A tryptophan on a helix of Coprothermobacter thioredoxin marked the site for this 66-residue minibinder. Arginines lay to one side of it, and a loop carrying lysine, valine and methionine lay to the other. All structures and outcomes here were computed rather than measured, with each change in binding reflecting how a structure prediction model rated the variant's interface.

Target sequence: MVEVTAQNFEQEVKSETDKLVLVDFWSEKCEKCMALMPEVEELEKKYADKVKFAKVDAAKDRRFCWSLKVMSLPTFQLYKNGEKVDEITQDVTVDKIEEMINKYL

Starting binder: SNSFSRRELRDIVEFLLEVLKIRTGGKYAREIERMLRKVKTMNYRELERVLEKLEEIMAKNPFFIN

Predicted complex (target, then binder):
């Protein structure tokens, strides 16, 4: 899972046109984020040919997260052809993340 | 680099001011609305100073944890 910051977001997310990009906003203080991590890693393996998985450490890059209108954790944003097409911020589960991905494949 | 344009800084400041209005239950709505109007004409340095103040306010709870 690629680590994304303000410095590489254009290259890793906005410029990716072959795959969907799922952006995982997390922090160590977020218990739900940490509990989801193993399940998201398994989801990455399942969708590796169709979806690029990226993660943003919100504790390290707060201004960047706010610039993307992220205010709660966990948050998952889905990008297609460089544009945000969907987001999940409430009652996040790996099944809901997978459902979101499948809407845009 | 981590540099944001003036427009991007303004967008962040406006976003955080709206969040602050909600978090304070509307107690400071008039003051925050006044600031939202001022932000539209602020230069880069002024926006940076407001953002720094908002970061201090948000420091203990920078994100809502769901």
């Amino acid at each position: 899972m690629v680590e994304v910051t303000a410095q590489n977001f254009e290259q890793e997310v906005k410029s990716e046109t072959d795959k969907l990009v799922l952006v995982d906003f997390w922090s160590e203080k977020c218990e739900k984020c940490m509990a989801l991590m193993p399940e998201v890693e398994e989801l990455e393996k399942k969708y590796a040919d169709k979806v690029k998985f990226a993660k943003v450490d919100a504790a390290k890059d707060r201004r960047f997260c706010w610039s993307l209108k992220v205010m709660s954790l966990p948050t998952f944003q889905l990008y297609k052809n460089g544009e945000k097409v969907d987001e999940i911020t409430q009652d996040v589960t790996v099944d809901k993340i997978e459902e979101m991905i499948n809407k845009y494949l | 680099s981590n540099s944001f344009s003036r427009r991007e800084l303004r967008d962040i400041v406006e976003f955080l001011l709206e969040v602050l209005k909600i978090r304070t239950g509307g107690k400071y709505a008039r003051e925050i609305e006044r600031m939202l109007r001022k932000v539209k004409t602020m230069n880069y340095r002024e926006l940076e100073r407001v953002l720094e103040k908002l970061e201090e306010i948000m420091a203990k709870n920078p994100f809502f944890i769901n």

The binder met target W66 with its first and third helices and laid its C-terminal loop along target M71 to L73. Each trial mutated the template, meaning the best design so far, and was compared with it.

## Trial 1: Position 59

A59L enlarged an alanine in the binder's third helix that only grazed target R62. Predicted affinity decreased. The leucine made no lasting contact with the target, so the contacts did not explain the decline.

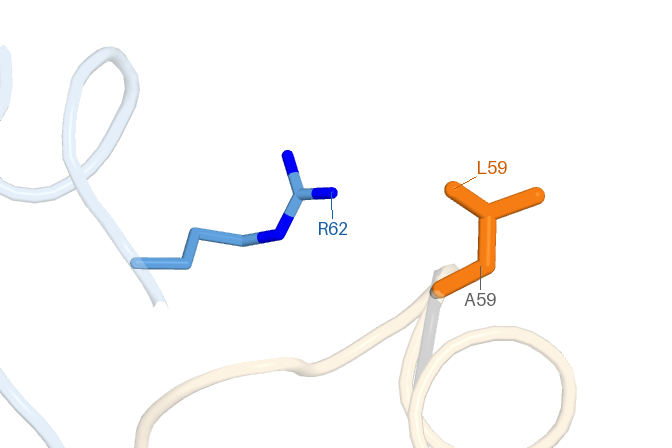
A59L near target R62, with the old side chain in gray, the new one in orange and the target in blue. In every panel, a dashed line is a polar contact in that particular model; the text goes by what most predictions agree on, which may be fewer bonds.

## Trial 2: Third helix and loops

F4Y, E55W, P62M and F63I were combined. Binder F4 had rested on target R63 and S67, E55 formed a salt bridge with target R63, and P62 touched target R62 and W66. Binder F63 sat among target A58, R62, C65, W66, V70, M71 and L73.

The set was predicted to be severely damaging, and no reliable complex emerged. Losing both a charge pair and a well-enclosed ring was a plausible cause.

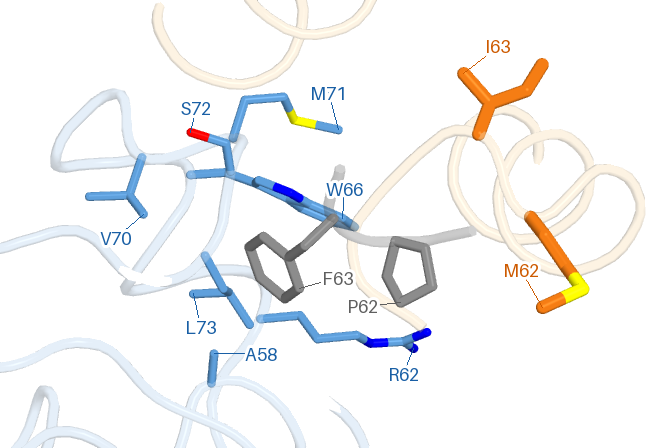
F63I and P62M, overlaid on the template's pose, near target R62, W66 and M71.

## Trial 3: Around the tryptophan

I12V, L16S, E52M and F63Q altered two first-helix residues lying against target W66, a glutamate skimming target R63, and the enclosed phenylalanine. Predicted affinity fell sharply, and the binder's placement became uncertain. Smaller or more polar side chains probably covered this nonpolar surface poorly.

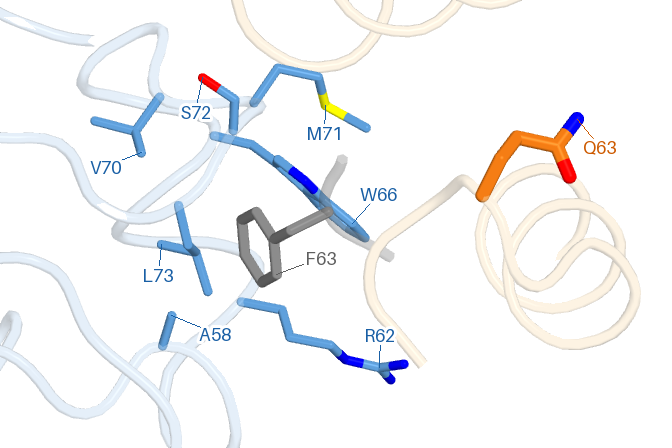
F63Q, overlaid on the template's pose, near target W66, V70 and L73.

## Trial 4: Two phenylalanines

F15L and F63R came with R23E and E48D. Binder F15 had spanned target W66, K69, V70 and M71, while F63 filled its pocket. Binder R23 had no steady partner, and E48 paired with target R63.

The variant came out far behind in the prediction. The binder shifted, and although D48 kept the salt bridge, L15 reached only target K69 and M71. The new arginine hardly met the target, suggesting that a charge was a poor substitute for the ring.

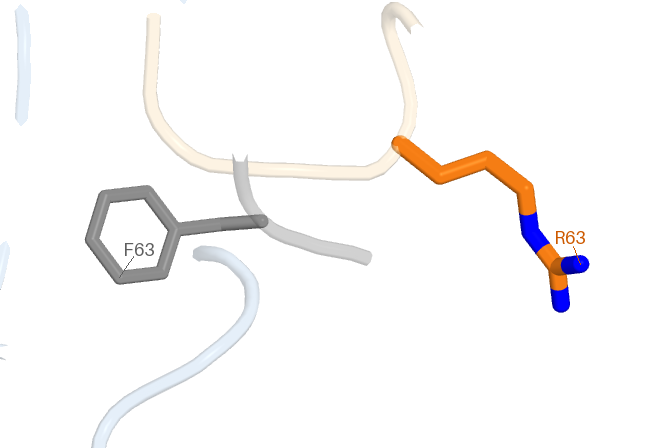
F63R, with the old binder overlaid on the new pose and no target residue near enough to draw.

## Trial 5: Helix side chains

F4Q, L16I, E48M and L51P changed binder L16, beside target W66, and three residues that met target R63. Together they were predicted to impair binding greatly, leaving no dependable pose. Proline cannot donate a backbone hydrogen bond and may have disrupted the third helix, though its effect was not isolated.

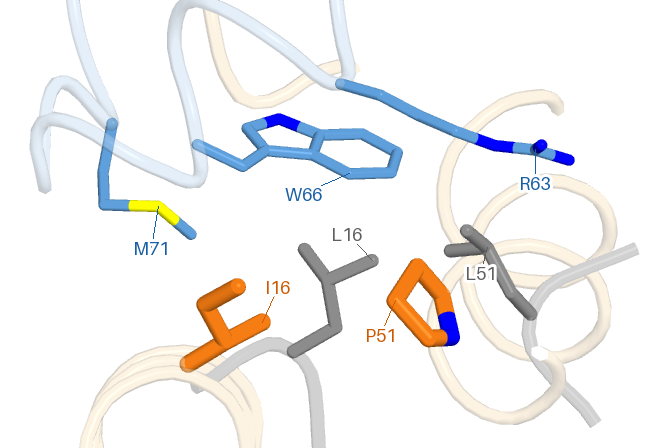
L16I and L51P near target R63, W66 and M71.

## Trial 6: The N-terminus

N2H replaced a binder asparagine that brushed target Q7. Predicted affinity increased, and the variant became the template. The histidine lay against target A6 and Q7, so its flat ring probably extended the interface at the edge.

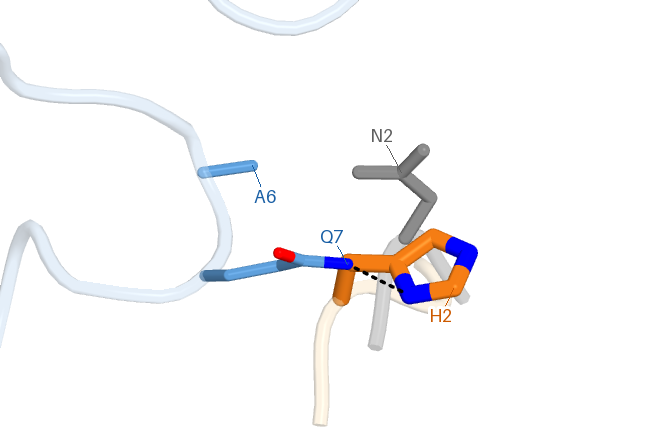
N2H beside target A6 and Q7.

## Trial 7: First helix and tail

F15S, V19I, F64S and N66I were tried together. Binder F15 covered target W66 and the adjoining loop, and V19 touched target M71. Binder F64 made backbone hydrogen bonds to target M71 and L73, while N66 bonded to target K32, S72, L73 and T89.

The combination was predicted to be strongly deleterious. In a shifted pose, S15 and I19 touched only target M71, and the tail's hydrogen bonds were gone. Removing the rings may have loosened the packing that held the backbones together.

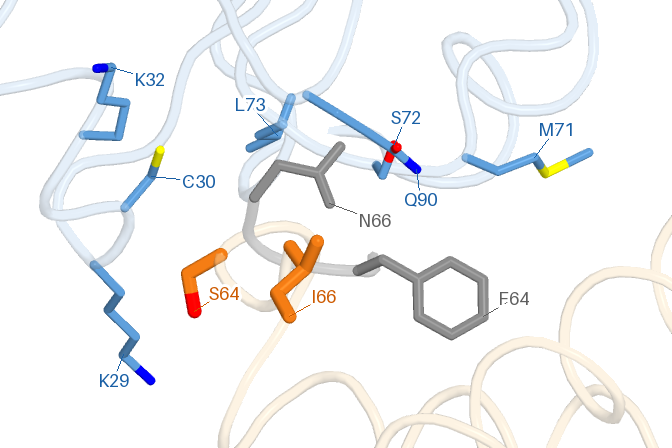
N66I and F64S near target C30, M71, S72 and L73.

## Trial 8: Threonine at 55

E55T replaced the binder glutamate that paired with target R63 and leaned on target W66. Predicted affinity dropped steeply. Threonine still touched both and hydrogen-bonded to the arginine, but binder E48 also lost its salt bridge. A neutral hydrogen bond apparently could not replace the charge pairing.

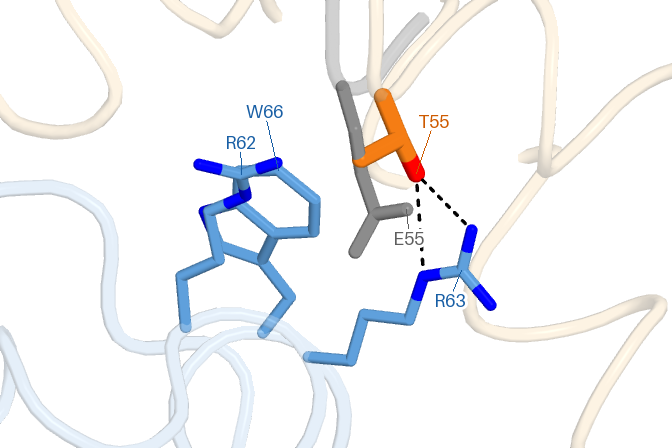
E55T near target R62, R63 and W66.

## Trial 9: Serine at 55

E55S put a still smaller side chain in place of the same salt-bridging glutamate. This too was predicted to be highly damaging. Serine made only glancing contact with target R62, R63 and W66, and the salt bridge from binder E48 again vanished. Both single mutations suggested that the position needed glutamate's charge, reach or both.

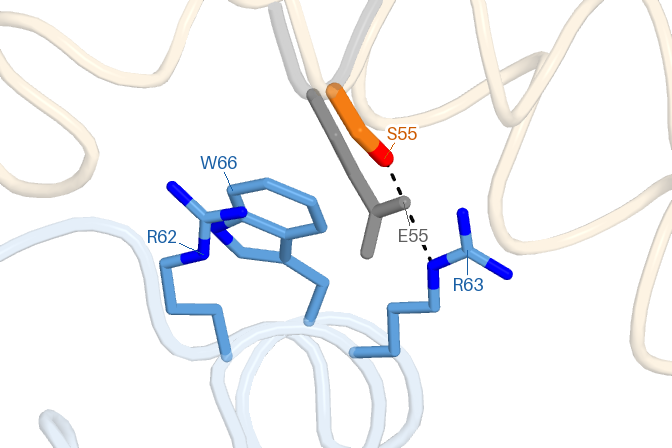
E55S near target R62, R63 and W66.

## Trial 10: Helix charges

F15R, L16I, E48Q and E52K changed two binder residues on target W66 and two glutamates near target R63. The variant finished well behind in the prediction.

I16 kept its contact with the tryptophan, but R15 lost it and brought a positive charge close to target K69. Neither Q48 nor K52 engaged the target. Making the binder more positive probably suited this basic surface poorly.

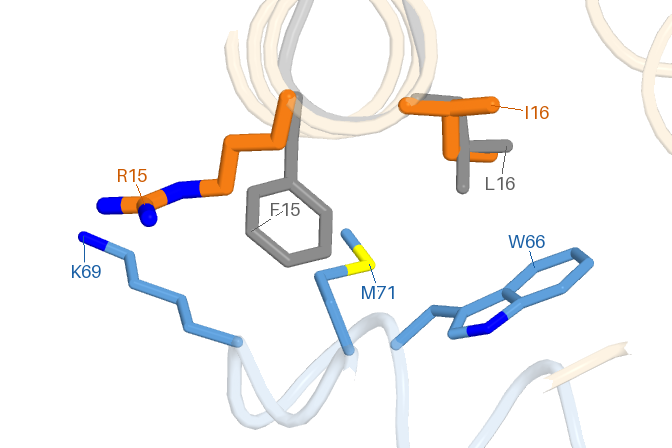
F15R and L16I near target W66, K69 and M71, with the old binder overlaid on the new pose.

## Trial 11: Leucine at 63

F63L was joined by I22M and N66Y. Binder F63 occupied the pocket, I22 touched target M71, and N66 hydrogen-bonded at the tail's end. A large decrease in affinity was predicted.

L63 reached only target R62 and W66, M22 lost contact, and Y66 traded hydrogen bonds for packing. Binder F64 moved against target A58, C65 and L73, but this apparently did not offset the losses.

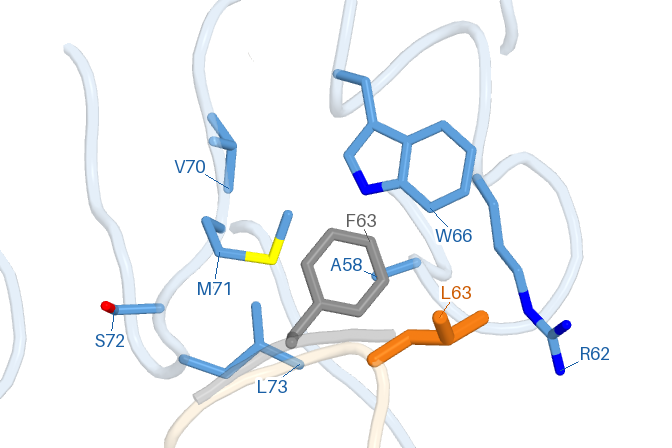
F63L near target R62, W66 and L73.

## Trial 12: Aromatic exchanges

H2Y, F4Y and F64W altered binder rings resting on target A6 and Q7, target R63 and F64, and target M71 and S72, respectively. The set was predicted to be neutral, and the template was retained.

Y2 preserved the histidine's contacts, Y4 hydrogen-bonded to the backbone of target F64, and the new tryptophan kept the tail's backbone bonds at position 64. These sites seemed to accept other rings, although gains and losses may have cancelled.

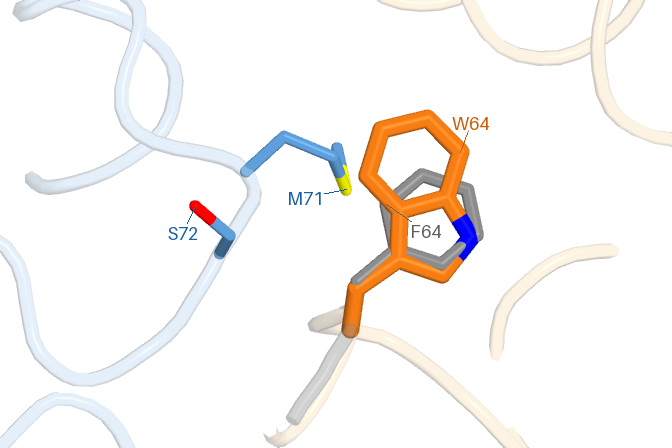
F64W beside target M71 and S72.

## Trial 13: Hydroxyl groups

F4Y, D11S, V19S and F64Y each introduced a hydroxyl. Binder F4 had touched target R63 and F64, D11 had no steady partner, and binder V19 and F64 both met target M71. The set was predicted to improve binding, and all four mutations entered the template.

S11 hydrogen-bonded to target K69 and Y4 to the backbone of target F64, while S19 and Y64 preserved the earlier contacts. The new bonds may have helped, but Y4 had made the same bond in the neutral trial 12, and no mutation could be credited alone.

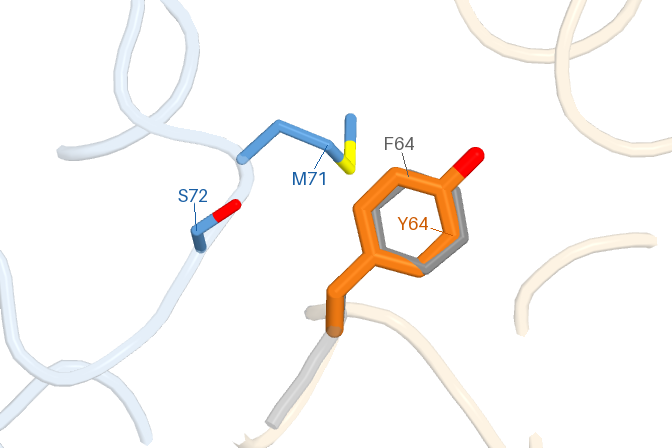
F64Y beside target M71 and S72.

## Trial 14: Positions 11, 12, 48 and 52

S11G, I12N, E48Q and E52Y changed the serine bonded to target K69, the isoleucine on target W66 and S67, and the glutamates near target R63. Predicted binding was greatly impaired.

N12 took over the bond to the lysine but left the tryptophan, and neither Q48 nor Y52 held any contact. Lost nonpolar cover, a lost salt bridge and glycine's tendency to weaken helices could all have contributed.

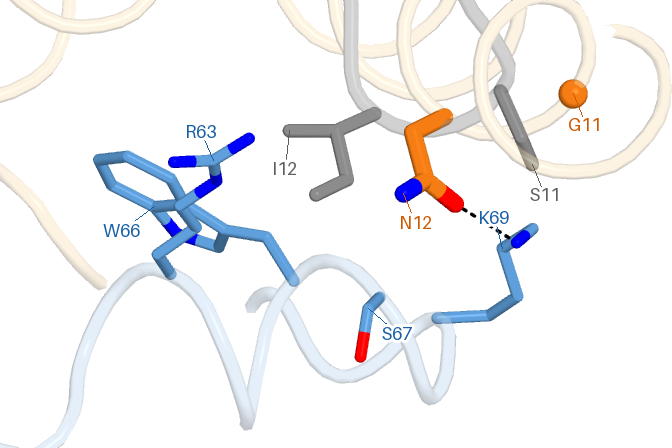
I12N and S11G near target W66, S67 and K69.

## Trial 15: Bulk and acidity

H2W, L16W, L51E and E55D affected binder residues touching target A6, W66 and R63, including the salt-bridging E55. They were predicted to be very deleterious, and no trustworthy pose resulted. Aspartate may have been too short to stand in for glutamate, or the bulky W16 may have crowded the interface.

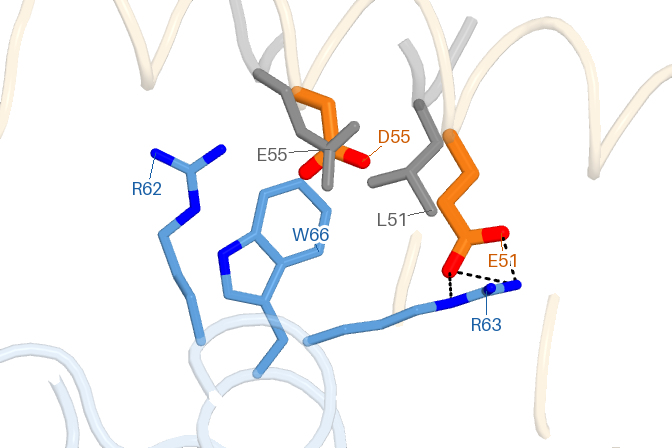
E55D and L51E near target R62, R63 and W66.

## Trial 16: Where helix meets tail

M58I, P62K and Y64F were combined. Binder M58 had lain on target W66, P62 met target R62 and W66, and Y64 ran along target M71 and S72. The variant came out ahead in the prediction and became the template.

The tail rearranged. Restored binder F64 entered the pocket, contacting target A58, R62, C65, W66, M71, S72 and L73, while binder F63 withdrew. I58 bridged target W66 and M71, binder R23 bonded to the backbone of target M71, and K62 had no steady partner. Removing the proline may have freed the loop to repack, though this was not tested separately.

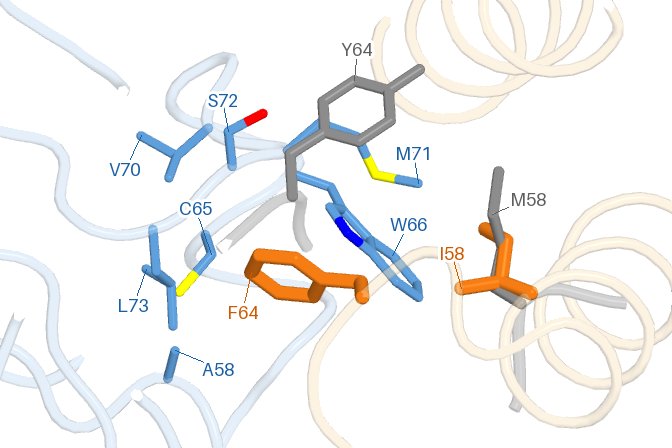
Y64F and M58I near target C65, W66, M71 and L73, with the old binder overlaid on the new pose.

## Trial 17: Acids for rings

Y4E, F15D, R23F and E52N replaced binder Y4, on target R63 and S67, and F15, across target W66 and its loop. They also removed R23, bonded to target M71 and S72, and E52, at the fringe of target R63.

Predicted affinity decreased drastically, with no credible pose. Even near basic residues, acids probably could not replace the packing of aromatic rings.

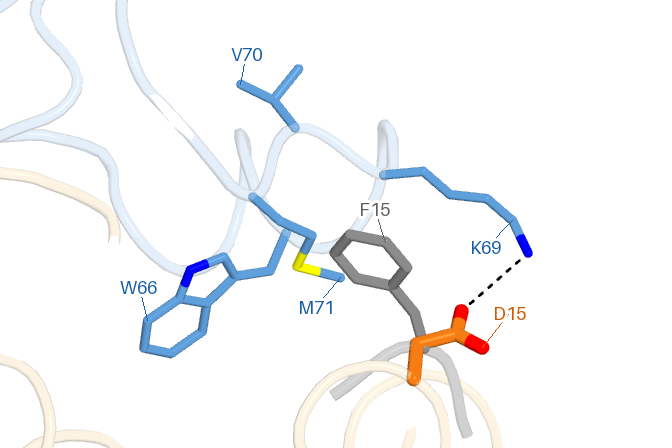
F15D near target W66, K69, V70 and M71.

## Trial 18: Glutamine at 55

E55Q accompanied S19M, R23I and F63Y. Binder S19 and F63 now only grazed target M71, whereas R23 and E55 supplied hydrogen bonds and a salt bridge. The variant fell far behind in the prediction and could not be placed reliably. Glutamine kept the length without the charge, so the result fitted trials 8 and 9, although the other mutations may have contributed.

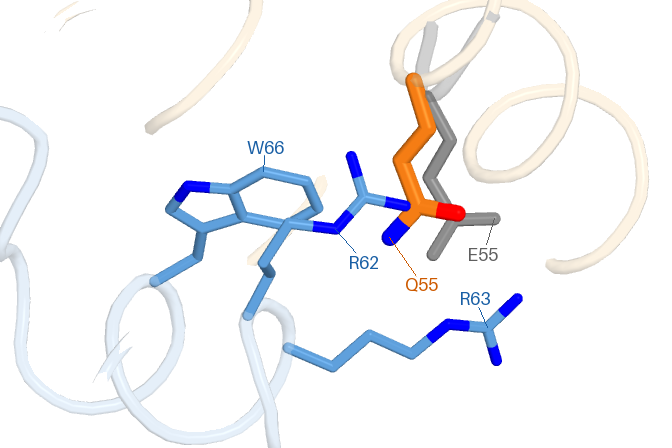
E55Q, overlaid on the template's pose, near target R62, R63 and W66.

## Trial 19: Tyrosine at 15

F15Y, I58V, A59L and F63D changed two binder residues spanning target W66 and M71, and two that lightly touched target R62 or M71. The set was predicted to be markedly damaging.

Y15 kept its packing and added hydrogen bonds to the backbone of target K69 and M71, while L59 met target R62. However, V58 lost target M71, as did binder R23, and D63 had no partner. The added bonds apparently did not compensate, and A59L had already lowered predicted affinity by itself.

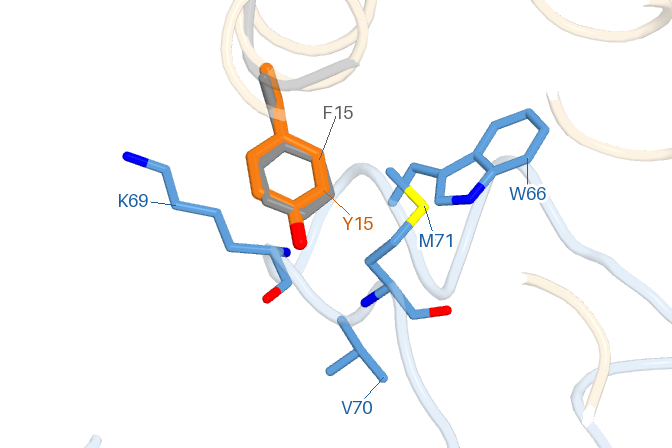
F15Y near target W66, K69, V70 and M71.

## The resulting design

The best design came from trial 16 and carried N2H, F4Y, D11S, V19S, M58I and P62K, with position 64 back to phenylalanine. Its interface was modelled with confidence, and it came out far ahead of the starting binder in the prediction.

Final binder: SHSYSRRELRSIVEFLLESLKIRTGGKYAREIERMLRKVKTMNYRELERVLEKLEEIIAKNKFFIN

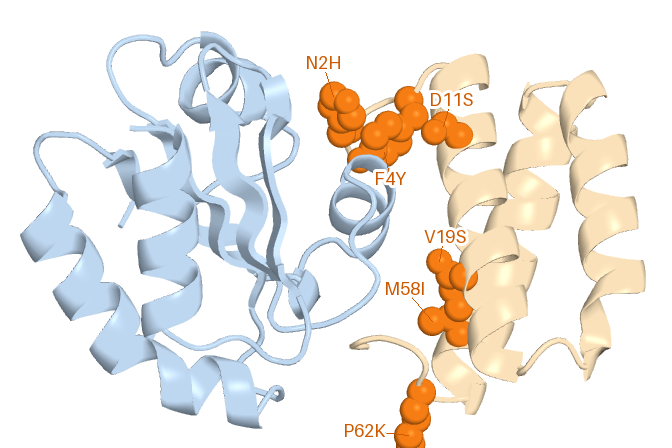
The final complex, with the target in pale blue, the binder in pale orange and side chains that differ from the start as orange spheres.

The predictions favored nonpolar cover for target W66 and M71, supplied by binder I12, F15, L16, L51 and I58. They also favored a phenylalanine in the pocket bounded by target A58, C65 and L73, provided first by binder position 63 and later by 64. Glutamate at binder position 55, paired with target R63, had the clearest support, because single mutations tested it.

At the rim, the predictions favored histidine at binder position 2, against target A6. Hydrogen bonds from binder Y4, S11 and R23 accompanied the better designs, though none was isolated.

The predictions argued against a short, neutral residue at position 55 and against leucine at 59. With less certainty, since these came in groups, they disfavored small or charged replacements for the interface rings, polar residues at 12 and 16, proline within the third helix, and added positive charge facing target R63 or K69.